# Nanobody variants against Pleckstrin homology-like domain family A member 2

The target is Pleckstrin homology-like domain family A member 2.

Target sequence: MKTPGEVLREGELEKRSDSLFQLWKKKRGVLTPDRLSLFPAGAGARPKELRFHSILKVDCVERTGKYVYFTIVTTDRKEIDFRCAGESCWSAAITLALIDFQNRRALQDFRGRQERAAPAPAPPGPRSS

Starting nanobody, numbered sequentially: EVQLVESGGGLVQPGGSLRLSCAASGFDFSGYYMSWVRQAPGKGLEWVATIKRLGGTTDYVDSVKGRFTISRDNAKKSLYLQMNSLRAEDTAVYYCAKIDRETGGIDSRGQGTLVTVSS

Here is the predicted structure of the unmutated complex.
């Protein structure tokens, strides 16, 4: 199980603007086991945080000669479009990290159910079913 | 090889409704934002509405907000425009448009379907 905060990938990708003109903006991405952080190019260090808890899927769109295009879909059905250089492998890295996060979360839920079902200490009489 | 075929236009009275459809082929439909644009007689193209790849995000020109609804069905490779509370100024040829991913401009459109709103 990977520790939270470990940097899995760091580098550049582009996020599509939410505005009507839909321009591409460069971001510095930092991928950890629980989120993707997107730092703007400007002086500020206030990243946008895309937590995997709030991500439904990564939808891979197309690989061109210059770019790989993909969309992160949130649990509230928002679409966030990205593109990156093909050699950067951002879409694959995010997809694998999201799957790993979802698997860890499923294991925690299973272990939680088993711990709540643990028998009482020192059993009294015969079990009932 | 990109084909966009609009349908559903016609003559309607003010206050009426129409639903436009667009059948798409020749490209990966779900990979692109789609728009409706219109051209009134003697005027230039006006952007009407845009929908993102998966249908979860839409935007509209102010003059149609609350009256028009853009939607898409990626399984059927189809784009729709539900037009309610139609007005004479909505009279135009309506075009289905494929949006270029790099520039955000129109890279293809269909032949259009005529909507006439007249009493």

None of these binders has been made or assayed, and all structures and binding effects are predictions.

## The CDR loops on the target's strands and loop

Trial 1 changes the binder's tyrosine 32 to phenylalanine, arginine 53 to tyrosine and glutamate 102 to alanine, and is predicted to impair binding severely. Originally, Arg53 forms a salt bridge with target Asp59 and a hydrogen bond with Thr71, Glu102 bonds to target Tyr69, and Tyr32 only grazes the target. The variant cannot be placed reliably, so blaming the removed polar groups is an inference.

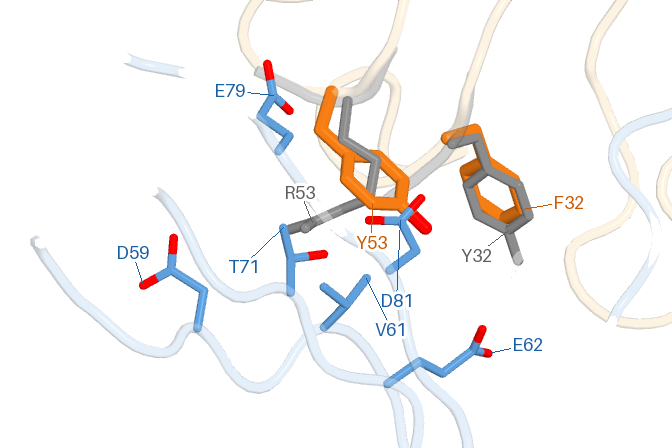
Arginine 53 to tyrosine and tyrosine 32 to phenylalanine, with old side chains gray, new ones orange and target residues, including Asp59 and Glu62, blue. Throughout, dashed lines are the polar contacts of just the one model drawn; the discussion ignores those that don't recur across predictions.

Trial 2 swaps lysine 52 to arginine and aspartate 59 to phenylalanine, and the modelled interaction gets much stronger. Arg52 keeps the salt bridge to target Asp18, while its broader charged group adds hydrogen bonds to target Gln22 and the Ser17 backbone. Binder position 59, previously without a steady partner, now rests against target Asp18 and Gln22. Either swap could drive the gain, and both are carried forward.

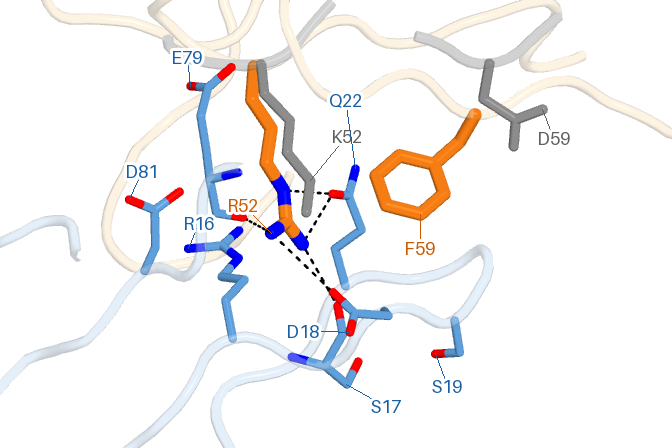
Lysine 52 to arginine and aspartate 59 to phenylalanine, beside target Ser17, Asp18 and Gln22.

Trial 3 combines tyrosine 33 to valine, arginine 52 to tyrosine and arginine 101 to serine, and is predicted to improve binding. Val33 gives up target Arg16 and Asp81, but the Tyr52 ring lies against both, and binder Ile99 reaches target Gln22. This repacking may outweigh the lost salt bridges to target Asp18 and Glu62. The variant becomes the best design so far.

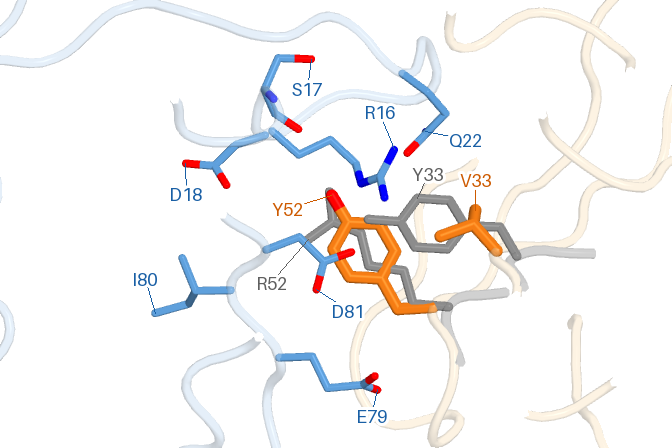
Arginine 52 to tyrosine and tyrosine 33 to valine, with target Arg16, Gln22 and Asp81.

In trial 4, glycine 56 to tyrosine and phenylalanine 59 to arginine are together predicted to be highly damaging. Tyr56 adds packing against target Val73 and Arg77, and Arg59 pairs with target Asp18, although binder Thr50 loses its hydrogen bond to the target's Leu20 backbone. These contacts do not explain so large a setback, and neither swap is kept.

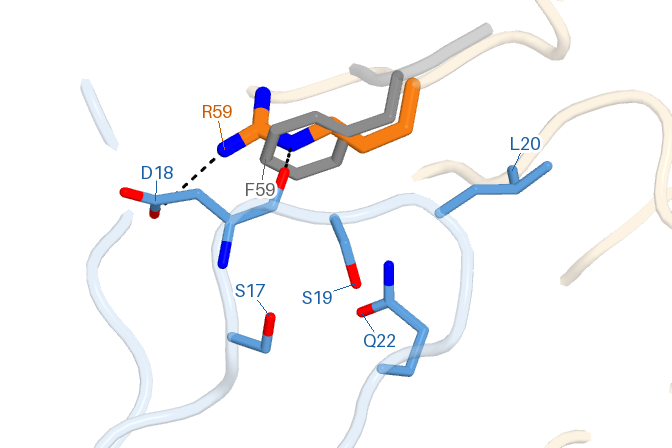
Phenylalanine 59 to arginine, beside target Asp18, Ser19 and Leu20.

Trial 5 changes valine 33 to leucine and serine 101 to arginine, and the modelled interaction gets stronger. The longer Leu33 reaches target Arg16 as well as Gln22. Arg101 restores the salt bridge to target Glu62 and lies along Val61 and Tyr69. Extra reach at either position plausibly helps, and both swaps enter the best design so far.

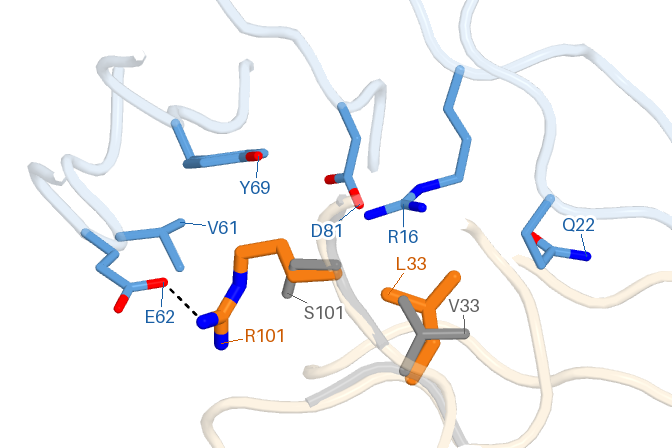
Serine 101 to arginine and valine 33 to leucine, with target Arg16, Glu62 and Tyr69.

Trial 6 introduces leucine 33 to tyrosine, phenylalanine 59 to aspartate and arginine 101 to proline. It is predicted to impair binding greatly and is discarded. No dependable complex emerges, but the swaps remove both the ring covering target Asp18 to Leu20 and the charge paired with target Glu62.

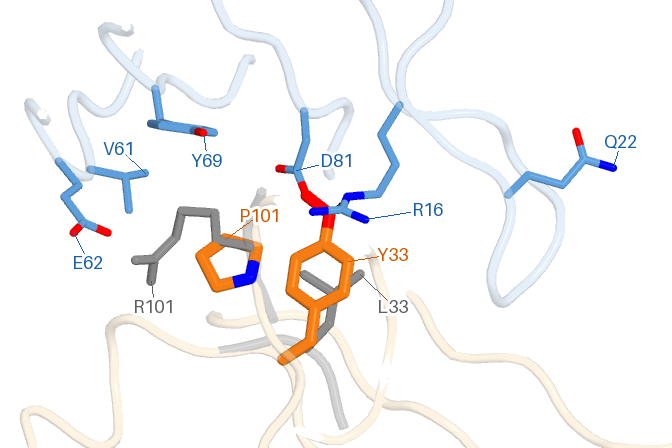
Arginine 101 to proline and leucine 33 to tyrosine, near target Gln22, Glu62 and Tyr69.

## CDR2 and its neighbours around target Glu79

Trial 7 swaps leucine 54 to tyrosine, threonine 57 to asparagine and threonine 103 to leucine, and the modelled interaction gets much weaker. Positions 54 and 57 keep their hydrogen bonds to target Glu79, Tyr54 adds one to target Asp59, and position 103 loses only a marginal contact. The contacts leave the result unexplained, and the swaps are dropped.

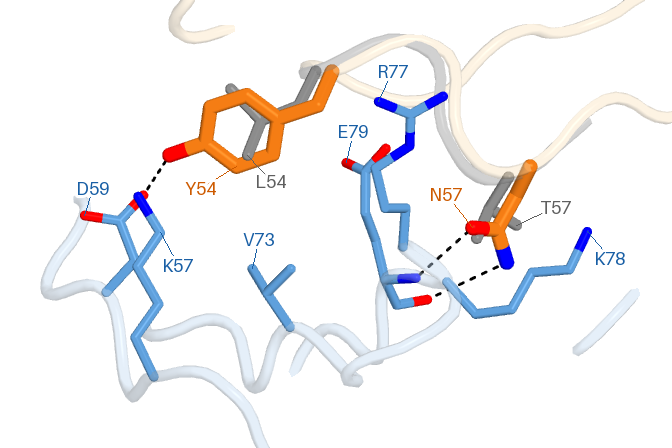
Leucine 54 to tyrosine and threonine 57 to asparagine, with target Asp59, Val73 and Glu79.

Arginine 53 to histidine and phenylalanine 59 to serine make up trial 8, which is predicted to be very damaging. His53 keeps the backbone bond to target Glu79 but loses arginine's contacts with target Asp59, Val61 and Thr71, probably because it is shorter and mostly uncharged. Ser59 merely brushes the loop that phenylalanine covers. Neither is retained.

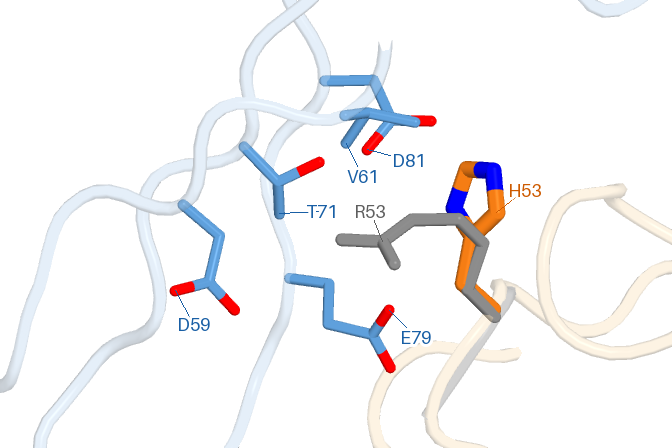
Arginine 53 to histidine, facing target Asp59, Val61 and Thr71.

With tyrosine 52 to lysine and glutamate 102 to histidine in trial 9, the modelled interaction gets weaker. Lys52 gains a salt bridge to target Asp81 but leaves Arg16, while His102 adds hydrogen bonds to target Tyr69 and Arg83. The new polar contacts may not repay the lost ring packing, and the best design so far stands.

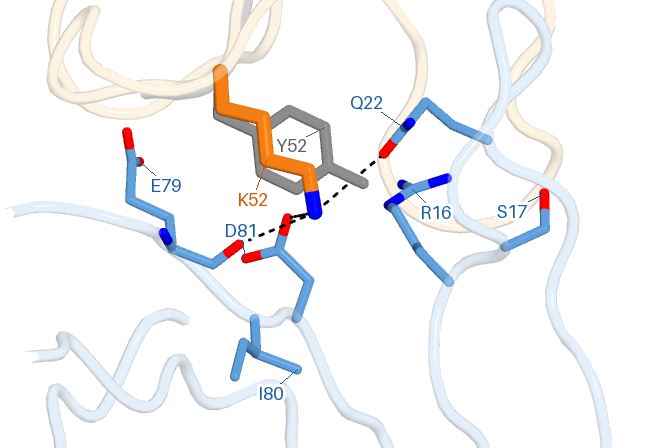
Tyrosine 52 to lysine, among target Arg16, Glu79 and Asp81.

Trial 10 changes leucine 33 to aspartate and leucine 54 to phenylalanine. The pair is predicted to impair binding sharply and is set aside. Asp33 loses leucine's packing against target Arg16 and Gln22 and puts a negative charge near target Asp81. Repulsion is a likely cost, even as Phe54 spreads onto target Asp59, Thr71 and Val73.

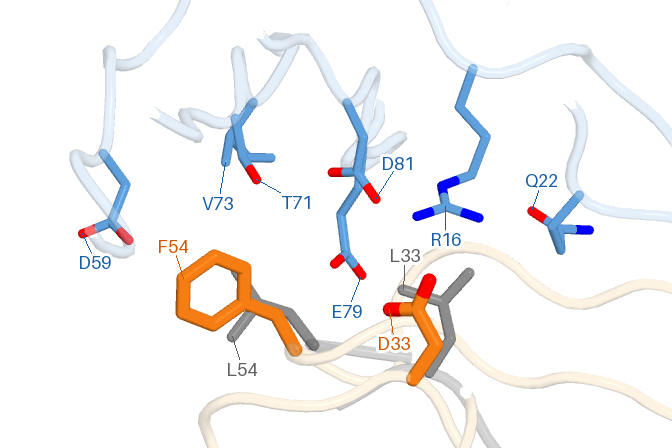
Leucine 54 to phenylalanine and leucine 33 to aspartate, with target Val73, Glu79 and Asp81.

Trial 11 makes the swaps leucine 33 to tyrosine, tyrosine 52 to lysine and threonine 57 to serine, and the modelled interaction gets far weaker. Tyr33 and Lys52 recover their starting bonds to target Asp81 and Asp18. However, binder positions 57 and 50 lose their hydrogen bonds to the target backbone, which may matter more. The swaps are not adopted.

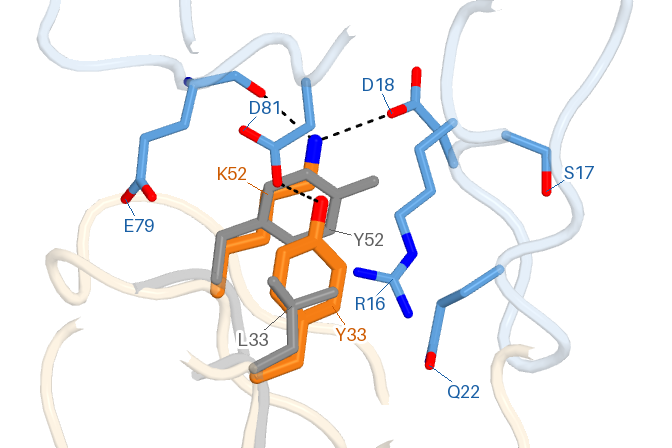
Tyrosine 52 to lysine and leucine 33 to tyrosine, near target Arg16, Asp18 and Asp81.

## CDR3 beside target Trp24 and Glu62

In trial 12, arginine 101 to lysine with glutamate 102 to arginine is predicted to be strongly damaging. Lys101 loses target Trp24, Val61, Glu62 and Tyr69, and Arg102 takes over the Glu62 salt bridge. Binder Leu33 and Tyr52 also leave target Arg16, suggesting a wider shift in fit. The best design so far is unchanged.

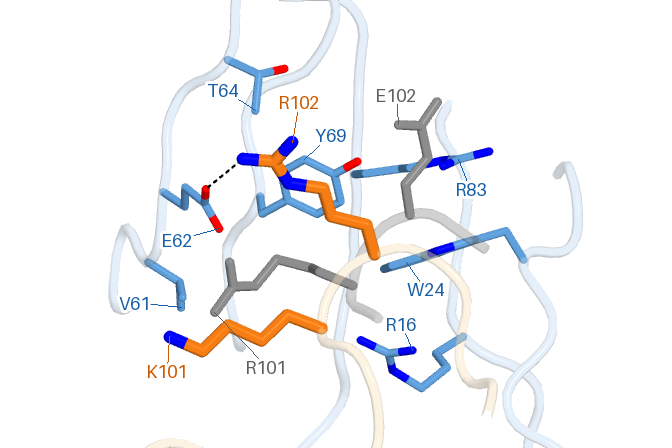
Glutamate 102 to arginine and arginine 101 to lysine, with target Trp24, Glu62 and Tyr69.

Trial 13 swaps phenylalanine 59 to leucine and arginine 101 to proline, and is predicted to impair binding. Leu59 still meets target Asp18 and Leu20 but misses Ser19, while Pro101 keeps only the backbone bond to target Trp24. Reduced packing and the missing salt bridge could both contribute, and neither swap is kept.

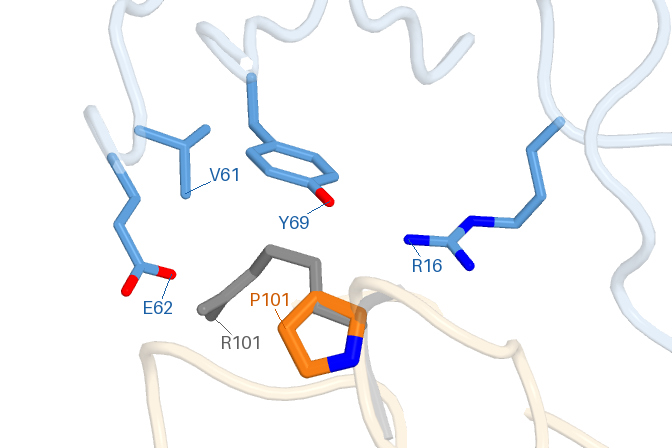
Arginine 101 to proline, beside target Val61, Glu62 and Tyr69.

## The CDR2 turn and the target's Asp18 to Leu20 loop

Trial 14 changes leucine 54 to asparagine and threonine 57 to glutamate. The modelled interaction gets much weaker, and the pair is dropped. Both original residues hydrogen-bond to target Glu79, so a new carboxylate there might be repelled, but there is no trustworthy placement to confirm this.

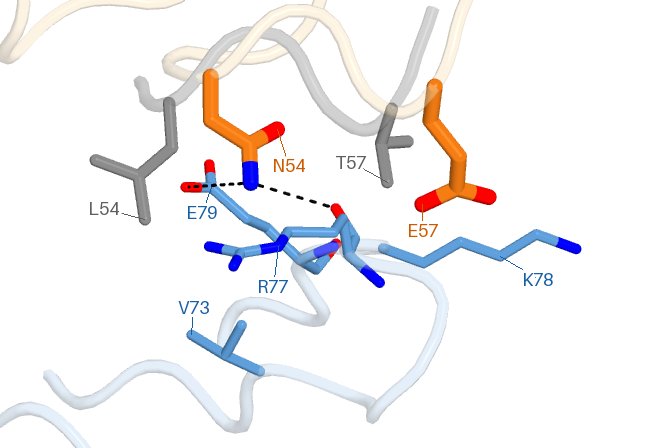
Threonine 57 to glutamate and leucine 54 to asparagine, near target Lys78 and Glu79.

Trial 15 combines threonine 50 to methionine, leucine 54 to phenylalanine and phenylalanine 59 to aspartate, and is predicted to be damaging. Met50 trades the hydrogen bond to target Leu20 for packing, and binder Asp59 retains only Leu20 of phenylalanine's partners. Broader strand contacts from Phe54 apparently fail to compensate, and the variant is discarded.

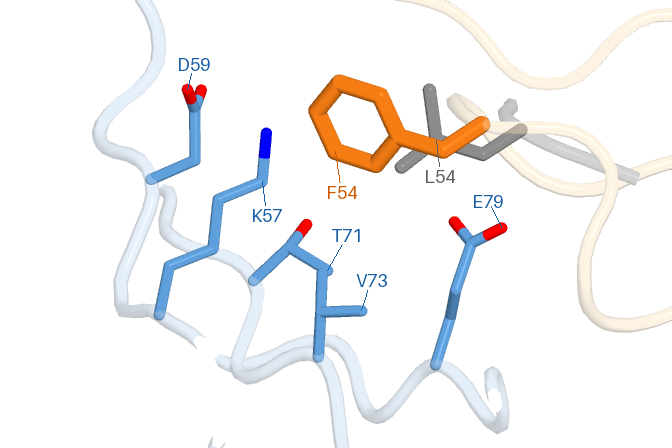
Leucine 54 to phenylalanine, against target Lys57, Asp59, Thr71 and Val73.

In trial 16, glycine 55 to leucine, phenylalanine 59 to aspartate and arginine 101 to proline are predicted to impair binding heavily, and none is kept. Gly55 bonds through its backbone to target Glu79, and leucine might strain this turn. With no reliable structure, that possibility cannot be separated from the loss of Phe59 and Arg101.

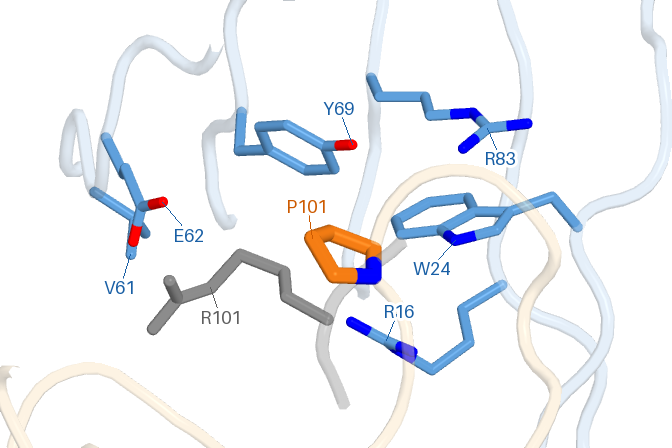
Arginine 101 to proline, with target Trp24, Glu62 and Tyr69.

Trial 17 swaps leucine 33 to tyrosine, arginine 53 to alanine and phenylalanine 59 to aspartate, and the modelled interaction gets far weaker. The new contacts are uncertain, but alanine cannot reproduce arginine's salt bridge to target Asp59 or its hydrogen bond to Thr71. The best design so far stays in place.

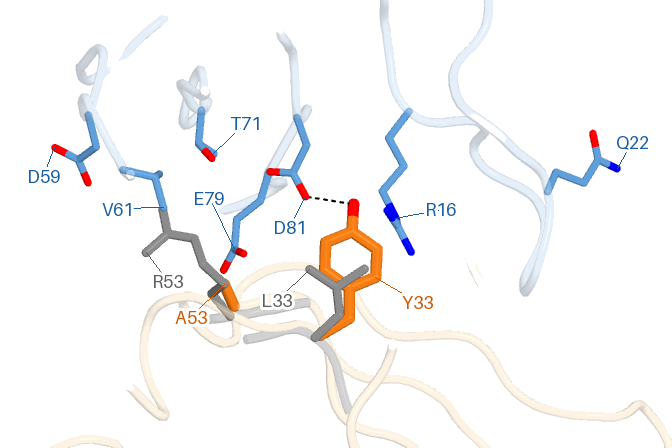
Leucine 33 to tyrosine and arginine 53 to alanine, near target Gln22, Asp59 and Thr71.

Trial 18 changes phenylalanine 59 to tyrosine and glutamate 102 to glutamine, and is predicted to be tolerated, with little net effect. Tyr59 covers the same target loop, and Gln102 keeps the backbone bonds to target Trp24 and Arg83, although binder Leu33 loses target Gln22. The charge at 102 thus seems dispensable. Without a gain, the swaps are not carried forward.

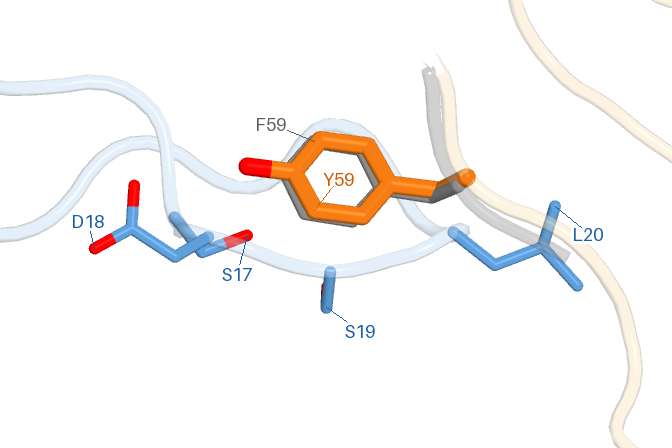
Phenylalanine 59 to tyrosine, beside target Asp18, Ser19 and Leu20.

## The interface as a whole

The best design overall comes from trial 5 and is predicted to bind much more strongly than the starting nanobody, with a confidently modelled interface. Its net swaps are tyrosine 33 to leucine, lysine 52 to tyrosine and aspartate 59 to phenylalanine.

Final sequence: EVQLVESGGGLVQPGGSLRLSCAASGFDFSGYLMSWVRQAPGKGLEWVATIYRLGGTTFYVDSVKGRFTISRDNAKKSLYLQMNSLRAEDTAVYYCAKIDRETGGIDSRGQGTLVTVSS

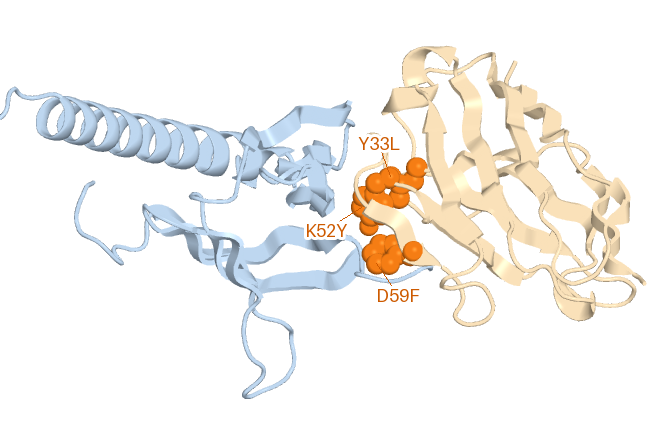
The final complex, with the target pale blue, the binder pale orange and side chains that differ from the start as orange spheres.

Because every trial combines swaps, preferences at single positions are inferred. The predictions favor an aromatic ring at binder position 59, phenylalanine or tyrosine, over target Asp18 to Leu20, with binder Trp47 and Thr50 holding the same loop. They favor tyrosine at 52 against target Arg16, Glu79 and Asp81, together with an aliphatic residue such as leucine at 33.

Binder Arg53 and Arg101 supply long, positive side chains for target Asp59 and Glu62, although serine at 101 does appear in one improved design. Binder residues 53 to 56 hold target Glu79 through their backbone, supported by Thr57, and the predictions favor leaving Leu54, Gly55 and Gly56 intact. Position 102 also works through its backbone and accepts glutamate or glutamine.

The predictions disfavor acidic residues at binder positions 33, 57 and 59, replacement of Arg53, proline at 101, and aromatic rings at 54 or 56, even where those rings add contacts.